# Mutating a nanobody against the (p)ppGpp hydrolase of Orientia tsutsugamushi

Target sequence: MHPLEVAYMVADYSFETDTIITAILHDTIEDTTLTKEKIGQEFGHNIAEQVSDLTRIKDNKKISSREMIQTLYNRNKTELLLIKLFDRFHNIQTVSIKPYEKRQEIILETQQEFIPLAEYLKLPEIAIELNKYCELYAS

Starting nanobody, numbered sequentially rather than by an antibody scheme: EVQLVESGGGLVQAGESLRLSCAASGSISDFFFVGWYRQPPGKQREGVAAIYSDGTLKYAESVKGRFAISKANAKNTVYLQMNSLRPEDTAVYYCKVARDYRAYWGQGTQVTVSS

This is the structural model for those sequences.
Amino acid sequence: MHPLEVAYMVADYSFETDTIITAILHDTIEDTTLTKEKIGQEFGHNIAEQVSDLTRIKDNKKISSREMIQTLYNRNKTELLLIKLFDRFHNIQTVSIKPYEKRQEIILETQQEFIPLAEYLKLPEIAIELNKYCELYAS
Amino acid sequence: EVQLVESGGGLVQAGESLRLSCAASGSISDFFFVGWYRQPPGKQREGVAAIYSDGTLKYAESVKGRFAISKANAKNTVYLQMNSLRPEDTAVYYCKVARDYRAYWGQGTQVTVSS
């Protein structure tokens, strides 16, 4: 299950348990009817804010990964950037099942946004692995 | 493999200060995360303070304003300055770093604060 695998990867790099829970929940607002309010009631305000910060929908439109990363960077949301990075790391591993055009879009975005992010965060092992998957599936 | 060795623990009275050190066998400038945790008697280990690779600092609410984390990259050492110590700060203190898809932990140093 994707959210649990992301949480597993984040756990060794996180300071607090809230980040791990946020990683498990990270796509719920975007992909389900589960609201920020319900998350707040169940898990507390901090987790609800973190999940909301990871949501790519603004004013009923999806925002780009670049815009999301820039927002999180500008707000010093380092552990949320880590979640976004590991989310992409997990997703790139299965990108070959996507239609060609979508696969090329994901590869380009990974090269332009996520590999530099991994380097910025001092995670060179992740940057290397992201590049390997981009090269493997670029065709 | 990263090895971590904590030092600086001991017995002190409430209101006093201690400085903990964590010496790393590798370069600490290469870690995404360096931090201090503590395990009070009979309780679960909890986060105390952290420095991320981008310079961001985090502190547990119970220690804000009293504790300060720092690092000396040239010495491969992480520090925790603990001021205005209280009996509830009594715990085994551990340092942690994250690199290479895993976390590395020290063996811990005991801090005991008597009232």
């Amino acid at each position: 299950m994707h959210p649990l695998e992301v949480a597993y990867m984040v756990a060794d790099y996180s300071f607090e348990t809230d980040t791990i829970i946020t990683a498990i929940l990270h796509d719920t607002i975007e992909d389900t009817t589960l609201t920020k309010e319900k998350i707040g009631q169940e898990f507390g305000h901090n987790i609800a804010e973190q999940v909301s910060d990871l949501t790519r929908i603004k004013d009923n439109k999806k925002i780009s990964s670049r815009e999301m990363i820039q927002t999180l960077y500008n707000r010093n949301k380092t552990e949320l950037l880590l979640i976004k990075l590991f989310d992409r790391f997990h997703n790139i591993q299965t990108v070959s099942i996507k239609p060609y055009e979508k696969r090329q879009e994901i590869i380009l975005e990974t090269q332009q946004e996520f590999i530099p992010l991994a380097e910025y965060l001092k995670l060179p092992e992740i940057a290397i692995e992201l590049n390997k998957y981009c090269e493997l599936y670029a065709s | 493999e990263v090895q971590l060795v904590e030092s600086g623990g001991g017995l002190v009275q409430a209101g006093e200060s201690l400085r903990l050190s964590c010496a790393a066998s590798g370069s600490i400038s290469d870690f995404f995360f360096v931090g201090w945790y503590r395990q009070p008697p009979g309780k679960q280990r909890e986060g105390v303070a952290a420095i991320y690779s981008d310079g961001t600092l985090k502190y547990a609410e119970s220690v804000k304003g009293r504790f300060a984390i720092s690092k000396a990259n040239a010495k491969n050492t992480v520090y925790l300055q603990m001021n205005s110590l209280r009996p509830e700060d009594t715990a085994v203190y551990y340092c942690k770093v994250a690199r290479d898809y895993r976390a590395y932990w020290g063996q811990g140093t005991q801090v005991t604060v008597s009232s």

All structures and mutational effects described here are computed predictions, not measurements.

## R99N and D100S

One would expect the R99N/D100S variant to bind more tightly than the starting nanobody, the first template. Both mutations lie in CDR3. The binder's D100 sits near the target's E125, pairing two negative charges. Neutral S100 instead hydrogen-bonds to the side chain and backbone of E125 and packs against target L123. The backbones of N99 and S100 also bond to target Y13, which R99 only grazes. Trading repulsion for hydrogen bonds plausibly explains the gain, though neither mutation is tested alone. Both enter the template.

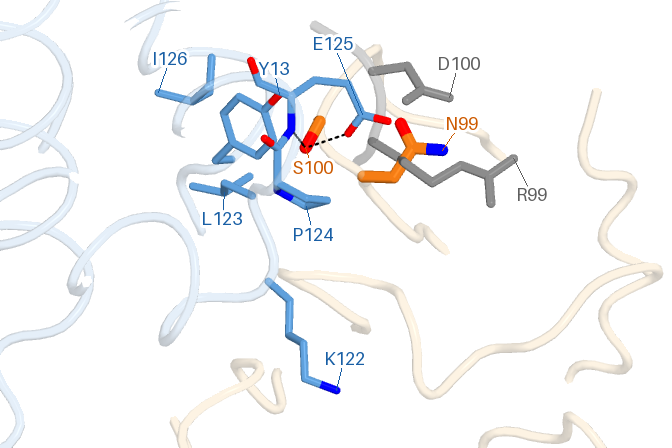
R99N and D100S near target Y13, L123 and E125, with old side chains gray, new ones orange and target residues blue. Each close-up shows one of several predicted models, with close polar atoms joined by dashes; a bond that most other predictions lack is treated as absent in the text.

## S53L and D54P

With S53L and D54P in CDR2, the binder is expected to bind far less tightly than the template. No reliable complex emerges. In the template, S53 hydrogen-bonds to the backbone of target L121, while D54 bonds to target T78 and rests against Y120. Leucine and proline side chains cannot make these bonds, and proline may also distort the loop. The template stands.

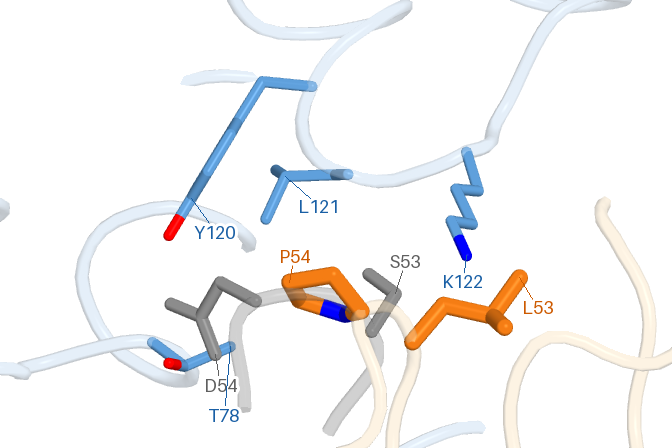
S53L and D54P beside target T78, Y120, L121 and K122.

## T56A and R102F

Judged against the template, the T56A/R102F variant's predicted hold is much looser. In CDR2, alanine gives up the hydrogen bond from T56 to target T78 and scarcely reaches that residue. In CDR3, R102 only brushes target D12 and Y13, and phenylalanine finds no lasting partner. The lost bond may contribute, but these small changes do not readily explain so large a drop. Neither mutation is kept.

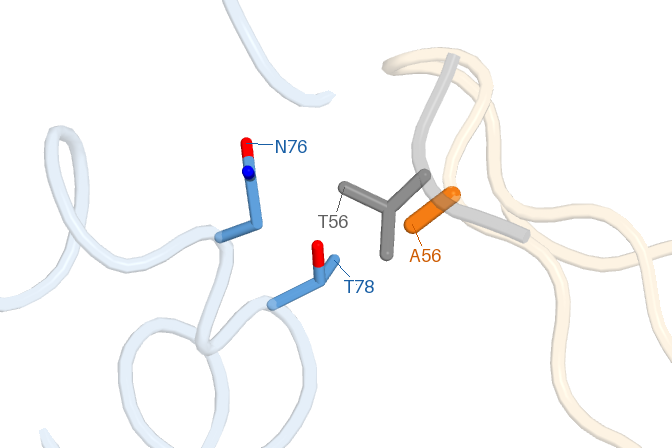
T56A beside target N76 and T78.

## N99I and S100D

The predicted effect of N99I with S100D is to reduce binding sharply, and the complex cannot be modelled with confidence. Aspartate restores a negative charge where the template's S100 bonds to target E125, probably renewing the repulsion. Yet the starting nanobody docks with D100, so isoleucine may add to the trouble, perhaps by shifting the backbone that bonds to target Y13. The template keeps N99 and S100.

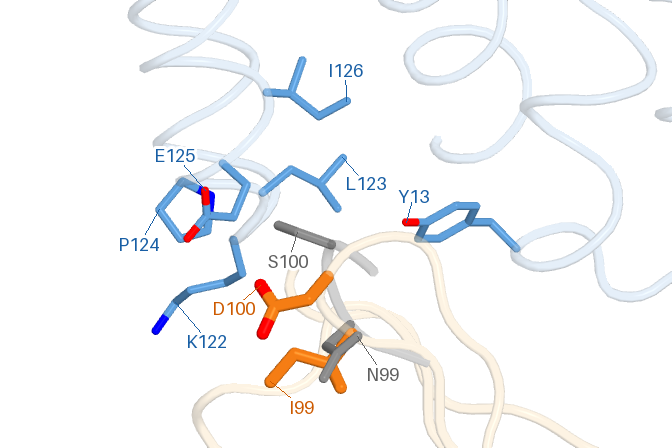
N99I and S100D near target Y13, L123 and E125.

## F33L, Y52F and T56I

The next design combines F33L, Y52F and T56I, and is predicted to be a tighter binder than the template. In CDR1, F33 packs against target F15, whereas L33 meets Y13. In CDR2, F52 still lies against target T78 and E79 but lacks the tyrosine's hydrogen bonds to E79 and the backbone of Y13 and F15. I56 trades threonine's bond to T78 for packing on target N76. The binder's S100 also loses its bond to the E125 side chain.

Better nonpolar fit may outweigh the lost hydrogen bonds, which must compete with water in any case. The credit cannot be divided, and all three mutations join the template.

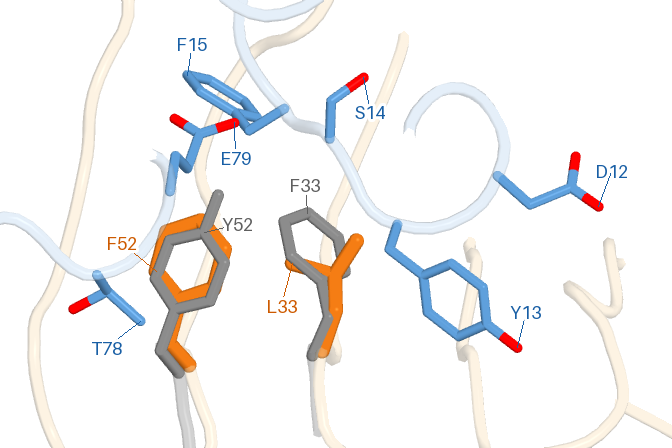
F33L and Y52F among target Y13, F15, T78 and E79.

## D54E and A98Y

One would expect the D54E/A98Y variant to bind far more weakly than the new template. Its placement on the target is uncertain. Glutamate keeps the charge of D54 but is longer, which may spoil the bond to target T78. In CDR3, tyrosine may be too bulky for the spot where A98 packs against target Y13. Both are discarded.

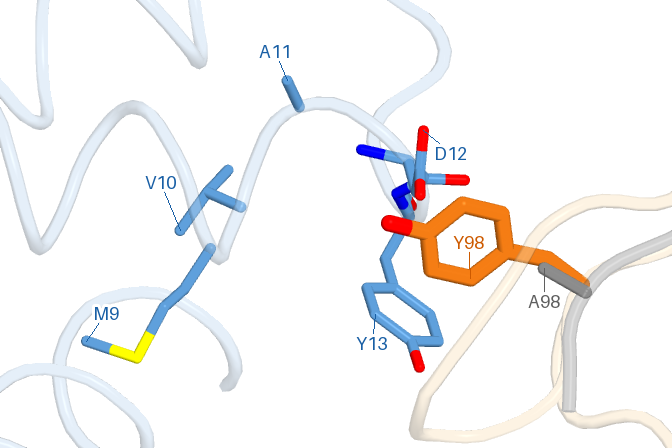
A98Y near target D12 and Y13, with the variant laid onto the template's pose.

## D30E and F52Y

With D30E and F52Y, the binder is expected to bind less tightly. CDR1 position 30 only skims target K122 with either acid, although neighboring binder residue S29 loses its backbone hydrogen bond to K122. Tyrosine at 52 regains the bond to target E79 and keeps the same packing partners. Restoring a hydrogen bond evidently does not guarantee a better design, but either mutation could cause the decline. The template retains D30 and F52.

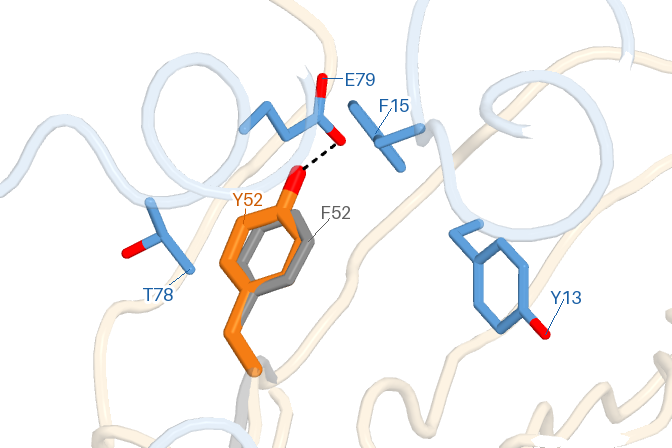
F52Y beside target Y13, F15, T78 and E79.

## D54P and I56K

Against the template, the modelled grip of the D54P/I56K variant is far looser. No dependable binding arrangement appears. Proline again removes the D54 side chain that bonds to target T78, while lysine puts a flexible, charged group where I56 packs on target N76. Every replacement of D54 accompanies a large loss, suggesting that it matters, although it never changes alone. The template is unchanged.

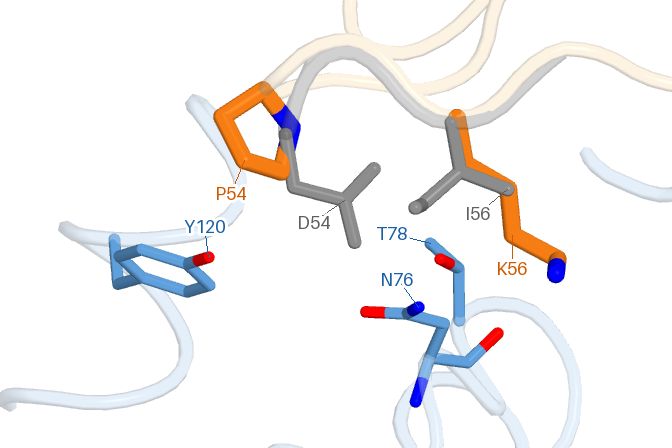
D54P and I56K near target N76, T78 and Y120, with the variant overlaid on the template's pose.

## S29R and S100I

Together, S29R and S100I are predicted to reduce binding greatly. R29 loses the backbone bond that S29 makes to target K122. I100 keeps its backbone bond to target Y13 and extends its packing to I126, but no longer bonds to the backbone of E125. The binder's Y101 also exchanges its bond to E125 for a backbone bond to Y13. Added packing seems not to repay the lost polar contacts, and neither mutation is retained.

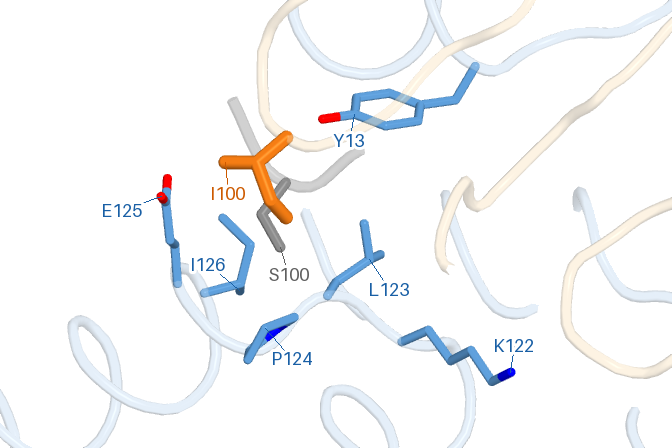
S100I among target Y13, L123, E125 and I126.

## F32H and S100D

The design carrying F32H and S100D is predicted to be a much looser binder than the template. It finds no convincing position on the target. The template's F32, in CDR1, nestles among target Y13, T78, L82, L121 and L123. This largely hydrophobic pocket probably suits the more polar histidine poorly, and D100 again brings negative charge toward target E125. Both mutations are dropped.

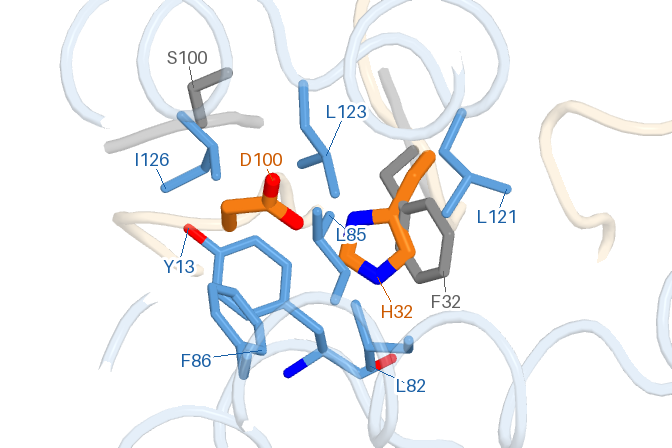
F32H and S100D near target Y13, L82, L121 and L123, with the variant placed in the template's pose.

## S29G, Y101W and A103S

One would expect the S29G/Y101W/A103S variant to bind much more weakly than the template. G29 loses the backbone bond to target K122, perhaps because glycine loosens the loop. In CDR3, W101 reaches target F89 and I126 and bonds through its backbone to Y13, but forfeits tyrosine's hydrogen bond to E125. S103 packs on target D12 as alanine does, while the binder's L33 slips off Y13. Again, wider packing may not offset the losses. The template stays.

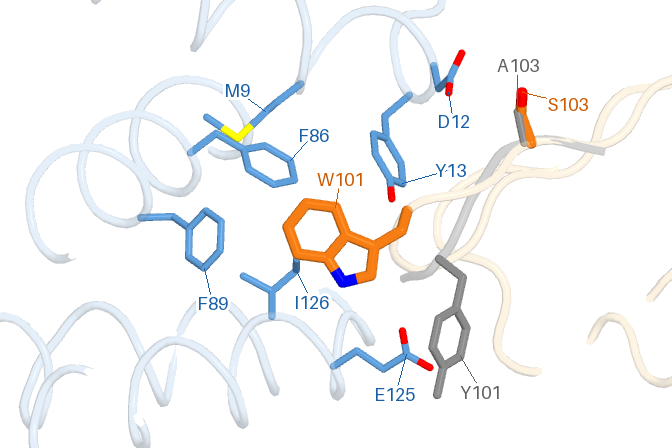
Y101W and A103S near target D12, Y13, F89, E125 and I126.

## F32H, I56D and S100W

With F32H, I56D and S100W, binding is expected to be far weaker, and no trustworthy complex forms. Histidine brings polarity into the pocket around target L82, aspartate replaces nonpolar packing on target N76 with a charge, and tryptophan may crowd the space beside target E125. Any of these could be responsible, and none is kept.

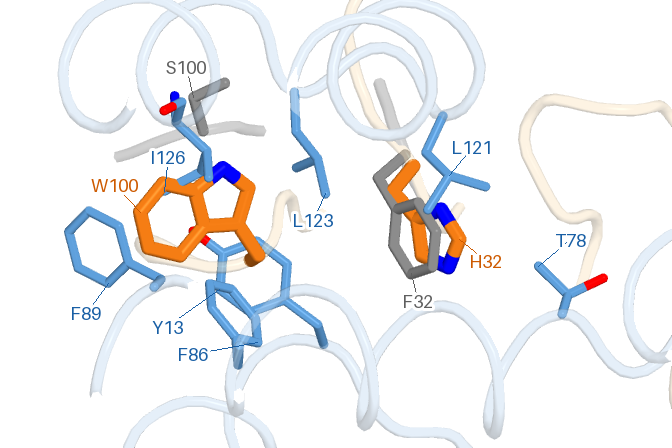
F32H and S100W near target Y13, F86, L121 and L123, with the variant superimposed on the template's pose.

## F32M, A50S and S53D

Relative to the template, the F32M/A50S/S53D variant's computed hold is much looser. Its docking is unresolved. Methionine lacks the flat ring that F32 sets against target Y13 and L82, and serine adds polarity where A50 of CDR2 meets target F15. Aspartate, unlike S53, cannot donate a side-chain hydrogen bond to the backbone of target L121, a possible further cost. All three are set aside.

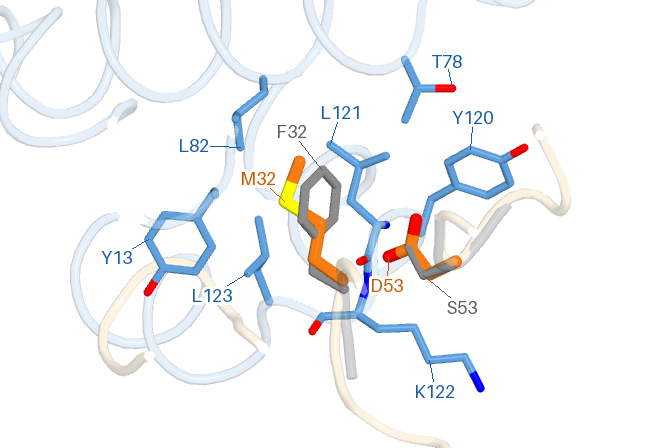
F32M and S53D near target Y13, L82, L121 and K122, with the variant laid onto the template's pose.

## L33G and N99Q

The modelled effect of L33G with N99Q is a steep fall in binding. Glycine removes the packing of L33 on target Y13, while Q99 preserves the backbone bond to that residue. The interface also shifts: the binder's F52 replaces K58 against target F15, K58 gains a salt bridge to target E79, and S100 loses its packing on target L123 and its bond to the E125 backbone. The gap left by leucine may drive this rearrangement. The template is retained.

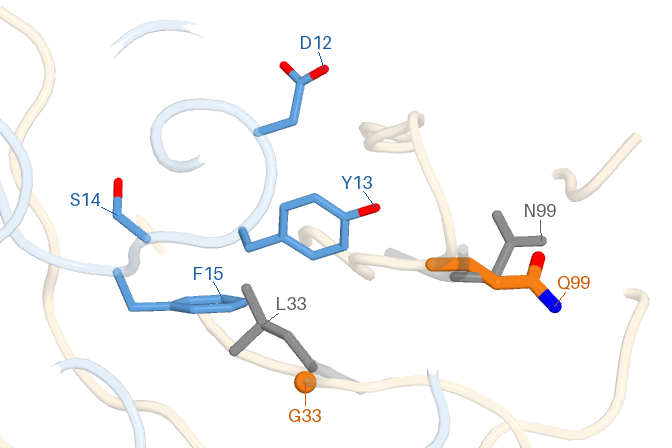
L33G and N99Q beside target D12, Y13, S14 and F15.

## F32M and S100T

The design with F32M and S100T is predicted to be a far looser binder than the template. M32 still occupies the hydrophobic pocket but loses touch with target T78. T100 packs on target I126 instead of L123 and loses the bond to the E125 backbone, perhaps because its extra methyl group alters the fit. A new salt bridge from binder K58 to target E79 does not rescue the design, and neither mutation is adopted.

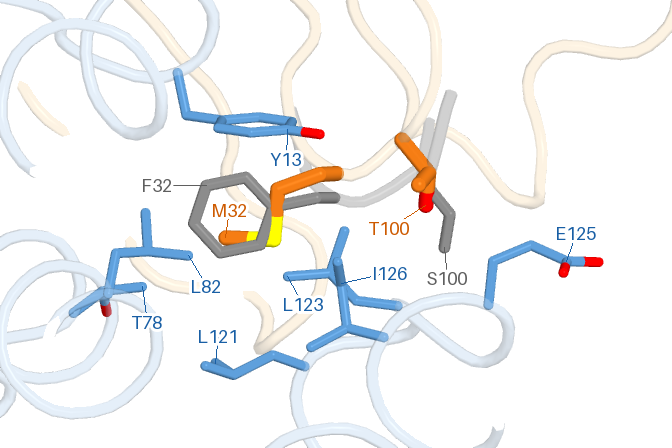
F32M and S100T among target Y13, T78, L82, L123 and E125.

## The resulting nanobody

The best design carries F33L, Y52F, T56I, R99N and D100S. It is predicted to bind far better than the starting nanobody, and its modelled interface is of moderate confidence.

Final sequence: EVQLVESGGGLVQAGESLRLSCAASGSISDFFLVGWYRQPPGKQREGVAAIFSDGILKYAESVKGRFAISKANAKNTVYLQMNSLRPEDTAVYYCKVANSYRAYWGQGTQVTVSS

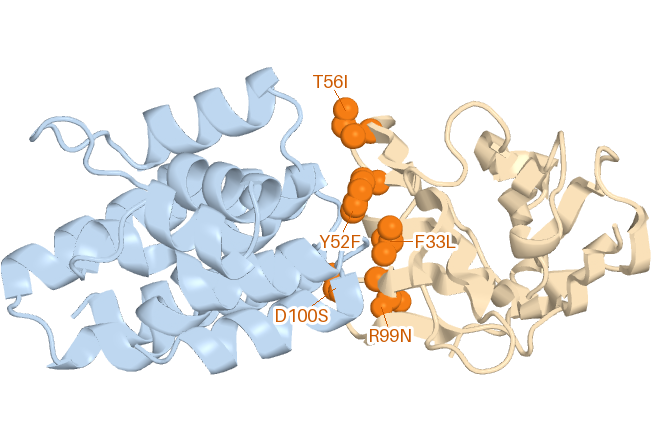
The whole final complex, with the target pale blue, the binder pale orange and the mutated side chains as orange spheres.

## What the target wants

Because the mutations come in groups, preferences at single positions remain inferences. The predictions favor phenylalanine at binder position 32, filling the pocket of target Y13, T78, L82, L121 and L123. Around it they favor nonpolar packing: L33 and a small A98 against target Y13, A50 against F15, F52 against T78 and E79, and I56 against N76.

They also favor short polar side chains at binder positions 53, 54 and 100: serine for the backbone of target L121, aspartate for T78, and serine beside E125. The binder's Y101 bonds to E125 too, while the backbones of N99 and S29 engage target Y13 and K122. Binder Y37, K58 and K96, never mutated, bond to target S14, E16 and D12, respectively.

The predictions argue against negative charge or added bulk at binder position 100, histidine or methionine at 32, glycine at 33, and charge at 56. They likewise discourage replacing S29, S53 or D54. On this surface, well-fitted side chains appear to count for more than an extra hydrogen bond or a larger residue.